Designing a minibinder against a KOW domain-containing protein

The surface of interest on our target, a KOW domain-containing protein, is made of several strands, their neighboring loops and short stretches of helix. It mixes lysine, arginine and histidine side chains with valines, aromatic rings and glycines. The binder is a helical miniprotein of 92 residues.

Target sequence: MSSSLSKDLRAQYRVRAMPIRKDDEVTVVRGAFKGREGKVLTVYRKKYVIHVDKVTRDKASGQTVQVGIHPSNCVISKLYLDKDRKAILARKDRGEKPEKMNVD

Starting binder sequence: SEENYSPKQRRLMRLMRAMMAQARAEGSGEAVYRRNRRRLLRLYRRLSKKEQAEIIDVIEDMMPALEADDDDEGGAEAYRVLQLMLDDFLQQ

Backbone model:
């Protein structure tokens, strides 16, 4: 379950897409909520949907509800980074790979 | 109950439910949506703005249960149909 990286992130990491996760920041680029931005709150992997902070709709009742966004409609604009994400990024790097860092 | 909805809303809701059932049975919400999209939008556009807002609320009321139910075979495809409906309806 992956989303494309933003142009800047693709240039920085030389990776086109990443598995989406909680705390990534995304921009919705397609659909009724195009242009909205926010932090990923919840990932429903079996349903291929995410909830994004600040991407909500007001019902006629006045109640605000989270909107289910499909990852294909999103671009990751900021990656949440931990050790595992950095390892994934390094493995997926499409650029010229340096020799293993010399640890003499 | 449906008794609080207009005849036009009920007709649209019947099509929506049929599409969700088809999506579960066929395993592709996108294919079901694609072949029904024109008919679906025609029914939606005939509604008043108030009636349209109520239909969007119906869609939004169904989505949380489908999101949460990991044991619902075909639920992802039914959910996909609802997503595609919502995207189109909100852009009308």
């Amino acid at each position: 379950m992956s989303s494309s990286l933003s142009k800047d992130l693709r240039a920085q990491y030389r990776v086109r897409a990443m598995p989406i996760r909680k705390d990534d920041e995304v921009t919705v680029v397609r659909g009724a909520f195009k242009g909205r931005e926010g932090k990923v709150l919840t990932v429903y992997r079996k349903k291929y949907v995410i909830h994004v902070d600040k991407v909500t709709r007001d019902k006629a009742s006045g109640q605000t509800v989270q909107v289910g966004i499909h990852p294909s409609n999103c671009v990751i604009s900021k990656l949440y980074l931990d050790k595992d994400r950095k390892a994934i990024l390094a493995r997926k790097d499409r650029g010229e790979k340096p020799e293993k860092m010399n640890v003499d | 109950s449906e008794e609080n909805y207009s005849p036009k809303q009920r007709r649209l809701m019947r099509l929506m439910r049929a599409m969700m059932a088809q999506a579960r049975a066929e395993g592709s919400g996108e294919a079901v949506y694609r072949r029904n999209r024109r008919r679906l939008l025609r029914l939606y556009r005939r509604l008043s703005k108030k009636e349209q807002a109520e239909i969007i609320d119906v869609i939004e009321d169904m989505m949380p249960a489908l999101e949460a139910d990991d044991d619902d075979e075909g639920g992802a495809e039914a959910y996909r149909v609802l997503q595609l409906m919502l995207d189109d309806f909100l852009q009308q």

All structures and effects on binding described here are computed, and none has been tested by experiment. Each candidate is made from the best design so far and compared with it, and its substitutions are carried forward only if it does better. The starting design cannot be placed on the target with confidence, so we begin without a map of contacts.

1. Consider Q83T, in helix 4 of the binder, which is predicted to worsen binding. Threonine is shorter than glutamine and branches close to the backbone, which generally suits a helix less well. Neither version has a dependable position on the target, however, so contacts cannot explain the result. We keep the starting design.

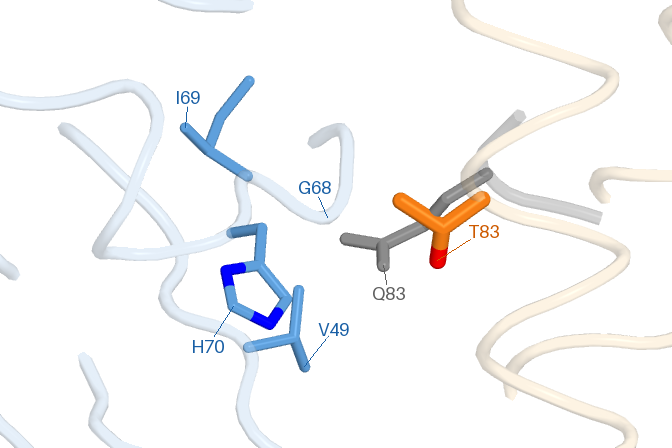
The Q83T substitution, with the old side chain in gray, the new one in orange, and target residues Val49, Gly68, Ile69 and His70 in blue. In every panel, a dashed line is a polar contact in that particular model; the discussion ignores those that don't recur across predictions.

2. Carrying L86S and D87N, both in helix 4, the binder is expected to bind less well than the starting design. One substitution trades a hydrophobic side chain for a small polar one, and the other removes a negative charge while preserving shape. The placement remains uncertain, and we cannot tell which matters more. Both are dropped.

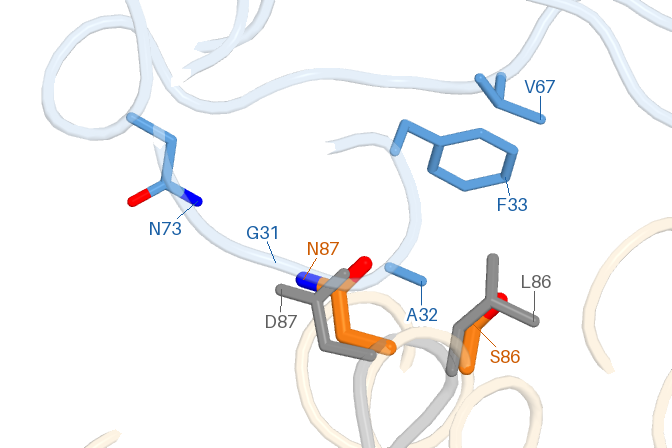
L86S and D87N, shown with target residues Gly31, Ala32, Phe33, Val67 and Asn73.

3. What happens to predicted binding with M63Q, in helix 3, is that it goes up sharply. A polar amide replaces the hydrophobic end of methionine, and the binder now takes a defined position on the target. Yet its Gln63 makes no consistent contact there, so no direct interaction accounts for the gain. The effect may be indirect, perhaps through the way helix 3 sits. This becomes the best design so far.

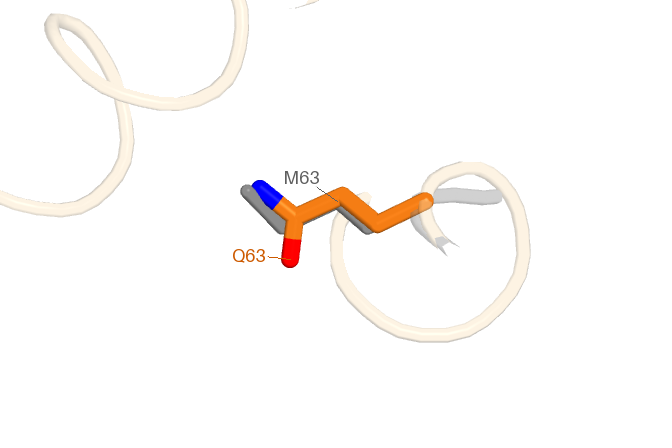
The M63Q substitution, with no target residue near enough to be drawn.

4. Binding is evaluated for G75D with A76Y, which together hurt it badly in the prediction. Beforehand, both helix 4 positions lie by target Lys47: Gly75 just grazes it and Ala76 rests against it. Afterward, the binder has no reliable placement. An aspartate near a lysine might look attractive, but one reading is that this spot has little room for larger side chains. Neither substitution is kept.

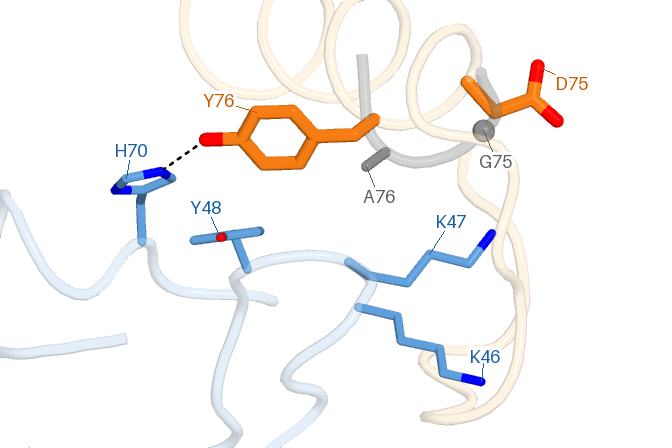
G75D and A76Y, shown with target residues Lys46, Lys47, Tyr48 and His70.

5. Our model estimates that Y79A greatly diminishes binding. Tyr79, in binder helix 4, lies against target Val49, and with alanine in its place the complex is no longer well defined. Since this substitution comes alone, the loss belongs to this position. A methyl group probably cannot replace the broad surface that the ring offers to the valine. Tyr79 stays.

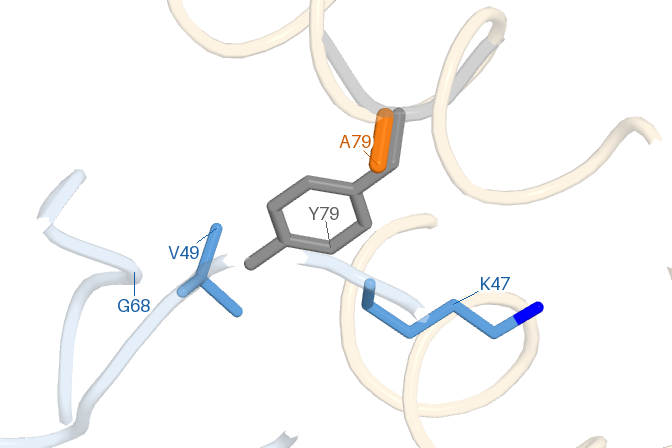
Y79A, shown with target residues Lys47, Val49 and Gly68.

6. The A76D variant is built from the best design so far, and it is predicted to be much the weaker binder. The contact between binder Ala76 and target Lys47 gives way to an uncertain placement, despite the chance to pair opposite charges. Tyrosine here also accompanied a large loss, though alongside another substitution. A need for a small side chain would fit both results, and we keep the alanine.

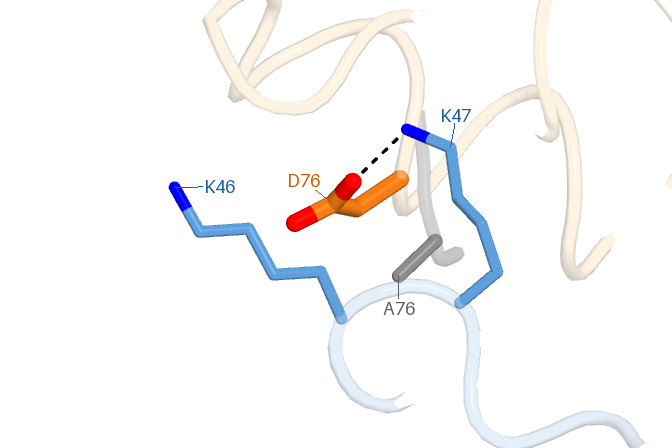
A76D, shown with target residues Lys46 and Lys47.

7. Consider D70S with Y79F, a pair predicted to worsen binding severely. Asp70, in the binder loop between helices 3 and 4, sits against target Lys46, while binder Tyr79 meets target Val49. The substitutions remove a negative charge and the tyrosine hydroxyl, and the binder loses its defined position. Keeping an aromatic ring is thus not enough in this combination, although either change could be responsible. Both are discarded.

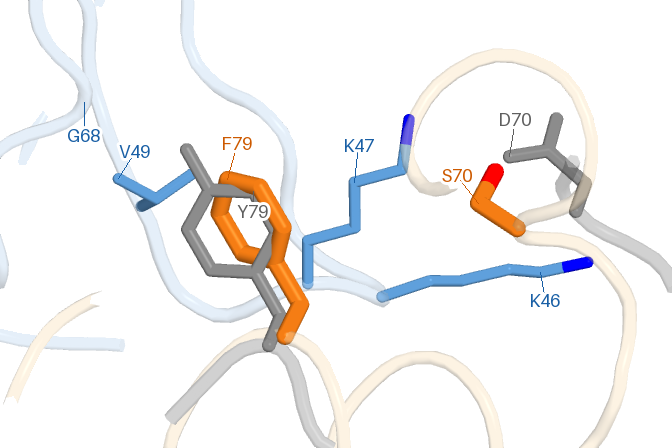
D70S and Y79F, shown with target residues Lys46, Lys47, Val49 and Gly68.

8. Carrying R80H and Q83R in helix 4, the binder is greatly impaired in modeled binding. In the best design so far, its Arg80 leans on target His70, and its Gln83 forms a hydrogen bond to the backbone of target Gly68. The candidate cannot be placed reliably. Histidine may lack the reach of arginine, and arginine may fit poorly where a neutral amide meets the backbone, but the effects are not separated. Neither is retained.

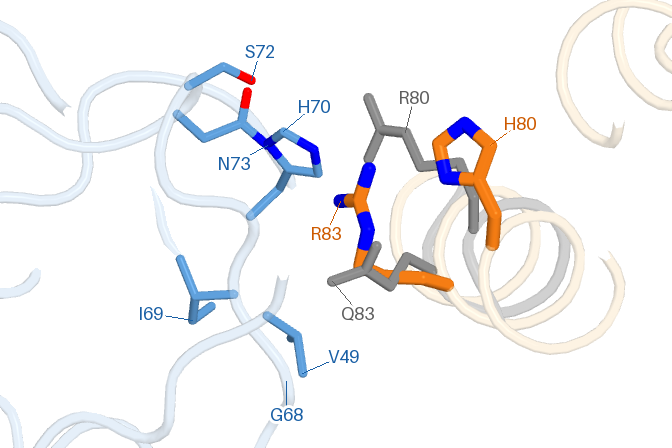
R80H and Q83R, shown with target residues including Val49, Gly68, Ile69 and His70.

9. What happens to computed binding with R80L alone is that it falls steeply. The packing of binder Arg80 against target His70 is replaced by an ill-defined complex. Leucine generally favors helices, so the likelier problem is the loss of the long arginine side chain and its flat, charged tip. Position 80 matters in its own right, and Arg80 stays.

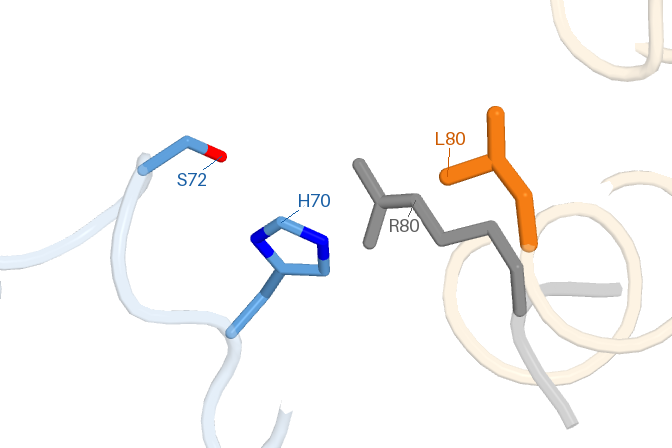
R80L, shown with target residues His70 and Ser72.

10. Binding is evaluated for A18R with Q91L, which are predicted to help it. Position 18, in binder helix 1, has no lasting target contact as either alanine or arginine. Position 91, near the end of helix 4, touches target Ala32 both before and after. Leucine may be a better partner for that nonpolar methyl group, but an indirect contribution from binder Arg18 cannot be excluded. Both substitutions join M63Q in the best design so far.

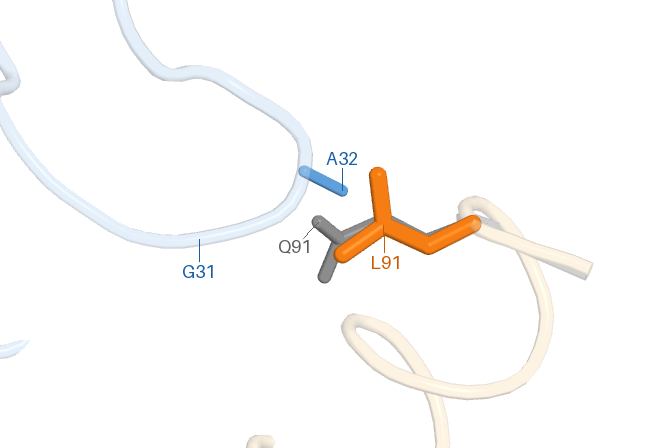
Q91L, shown with target residues Gly31 and Ala32.

11. Our model estimates that E60L, in helix 3, boosts binding greatly. Binder Glu60 lies against target Arg57 and forms a salt bridge with it. Leucine gives up that bridge, keeps the packing and also reaches target Val65. Other contacts appear as well: binder Ile56 meets target Arg57, and binder Asp57 and Gln63 form hydrogen bonds to the target backbone at Ala60 and Gly68, respectively. A plausible inference is that leucine suits the valine and the hydrocarbon stem of the arginine, seating the helix in a way that outweighs the lost charge pair. E60L is carried forward.

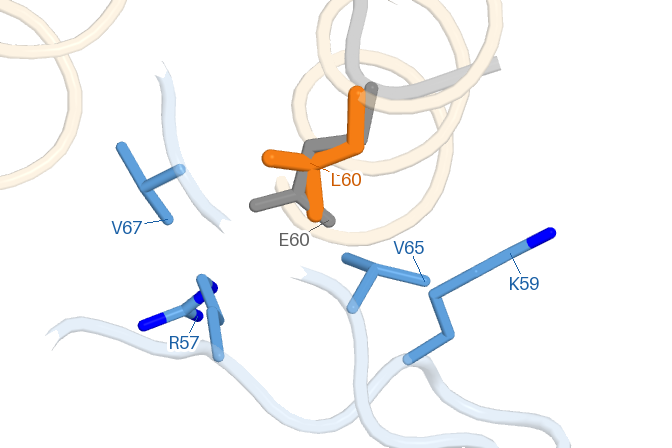
E60L, shown with target residues Arg57, Lys59, Val65 and Val67.

12. The variant with Q63H and R80Q is built from this updated design, and it is expected to be by far the weaker binder. Binder Gln63 forms hydrogen bonds to the backbone of target Gln66 and Gly68, whereas histidine instead rests against target Val67. At binder position 80, glutamine loses the contact that arginine makes with target His70. Binder Leu86 gains a contact with target Val67, apparently too little to compensate. Either loss could drive the result, and neither substitution is kept.

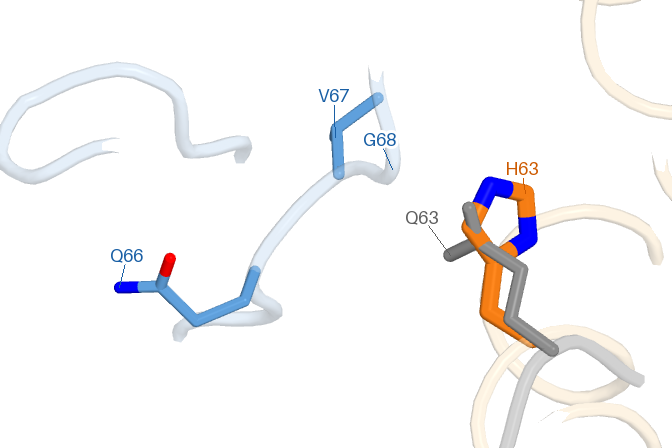
Q63H, shown with target residues Gln66, Val67 and Gly68.

13. Consider D69Y with G75D, which together are predicted to worsen binding greatly. Asp69, in the binder loop, uses its backbone to form a hydrogen bond with target Lys47, which binder Gly75 also brushes. Neither replacement holds a steady contact, and binder Asp70 parts from target Lys46. Since tyrosine has the same backbone atoms as aspartate, the lost bond suggests that the loop has shifted relative to the target. G75D never appears alone, so its share is unknown. We drop both.

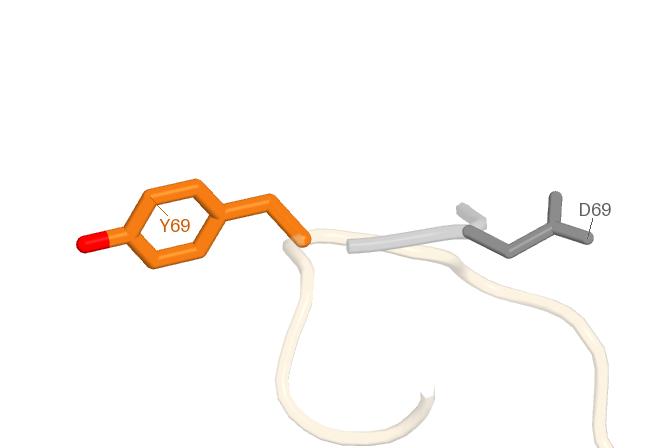
D69Y, with the earlier binder superimposed on the new pose and no target residue near enough to be drawn.

14. Carrying L60M and D70I, the binder is strongly impaired in predicted binding. Its Met60 keeps the contacts of leucine with target Arg57 and Val65 and adds Val67. In the loop, Ile70 lies against target Tyr44 and Val49, whereas Asp70 meets target Lys46. Binder Leu90 also loses touch with target Arg57. The isoleucine may draw the loop toward a different patch and disturb the overall fit, though methionine could contribute too. New hydrophobic contacts need not mean improvement, and the pair is set aside.

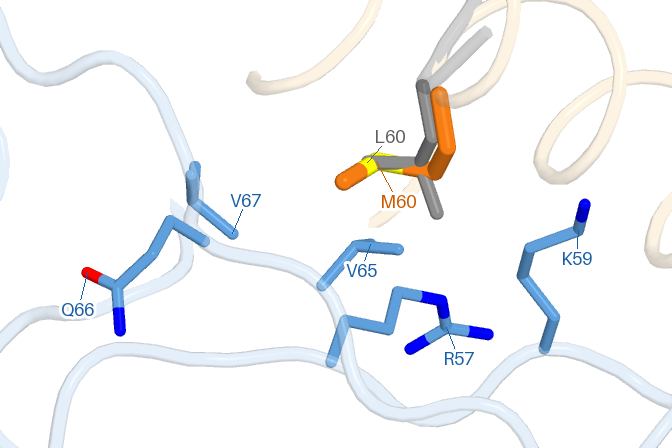
L60M, shown with target residues Arg57, Lys59, Val65, Gln66 and Val67.

15. What happens to modeled binding with Y79S and Q83G is that it goes down. Binder Tyr79 covers target Val49 and Gly68, while serine only skims target Lys47 and Val49. Glycine cannot supply the side-chain hydrogen bond from binder Gln83 to the backbone of target Gly68, and binder Asp70 again leaves target Lys46. The loss is milder than with Y79A, perhaps because the intervening substitutions give the interface more support. Neither change is adopted.

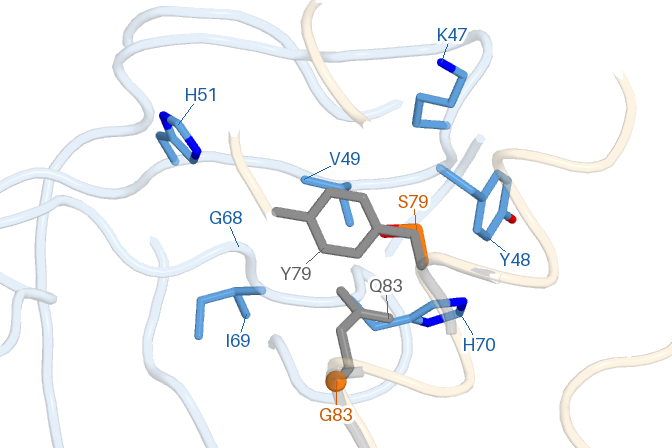
Y79S and Q83G, shown with target residues including Lys47, Val49, Gly68 and His70.

16. Binding is evaluated for E67F, in helix 3, which is predicted to hurt it severely. Binder Glu67 lies against target Tyr44 and forms a hydrogen bond with target His51. Phenylalanine keeps Tyr44 and adds target Lys47 and Val49, but cannot make that bond. New hydrogen bonds link the backbone of binder Asp72 to target Lys47, and binder Tyr79 to the backbone of target Gly68. Meanwhile, binder Leu60 and Asp70 lose target Val65 and Lys46, respectively. The glutamate probably helps to hold an alignment that the bulky ring upsets, and it stays.

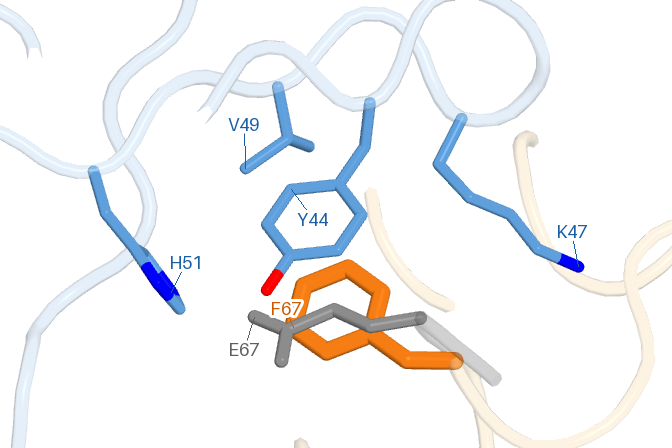
E67F, shown with target residues Tyr44, Lys47, Val49 and His51.

The best design overall is candidate 11, which carries A18R, E60L, M63Q and Q91L. It is predicted to bind far better than the starting design, and its interface is modeled with confidence.

Final binder sequence: SEENYSPKQRRLMRLMRRMMAQARAEGSGEAVYRRNRRRLLRLYRRLSKKEQAEIIDVILDMQPALEADDDDEGGAEAYRVLQLMLDDFLLQ

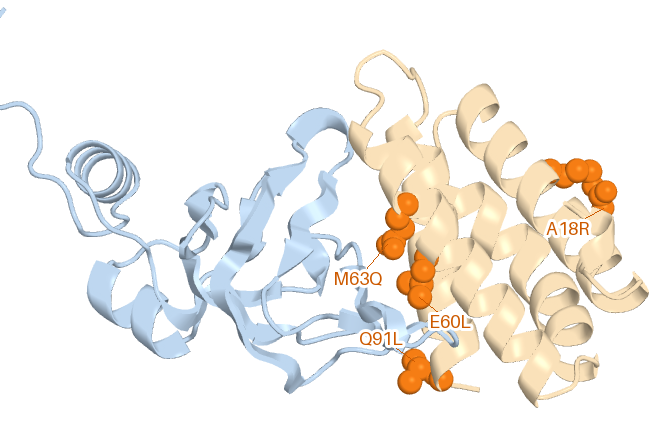
The whole final complex, with the target in pale blue, the binder in pale orange, and side chains that differ from the start as orange spheres.

For this target, the predictions favor an interface carried by binder helices 3 and 4 and the loop between them. On helix 3, they favor leucine at position 60 against target Arg57 and Val65, glutamine at 63 to bond with the backbone of target Gln66 and Gly68, and glutamate at 67 to bond with target His51. Binder Ile56, Asp57 and Asp61 add support, the last through a salt bridge to target Lys59, though none of these is varied here. In the loop, the preference is to keep Asp69 and Asp70 beside target Lys47 and Lys46, on the evidence of paired substitutions only.

On helix 4, the predictions favor a small alanine at 76 against target Lys47, tyrosine at 79 over target Val49 and Gly68, arginine at 80 against target His70, and glutamine at 83 to bond with the target backbone. Binder Asp87, Leu90 and Leu91 cover the target loop around Ala32, although their individual contributions are not isolated. The things to avoid are larger side chains at binder position 76, shorter ones at 79 or 80, and the exchange of well-placed polar groups for extra packing, as at 67. A nonpolar side chain is favored at 60 even at the cost of a salt bridge, so each such trade needs to be judged by what it does to the rest of the predicted interface.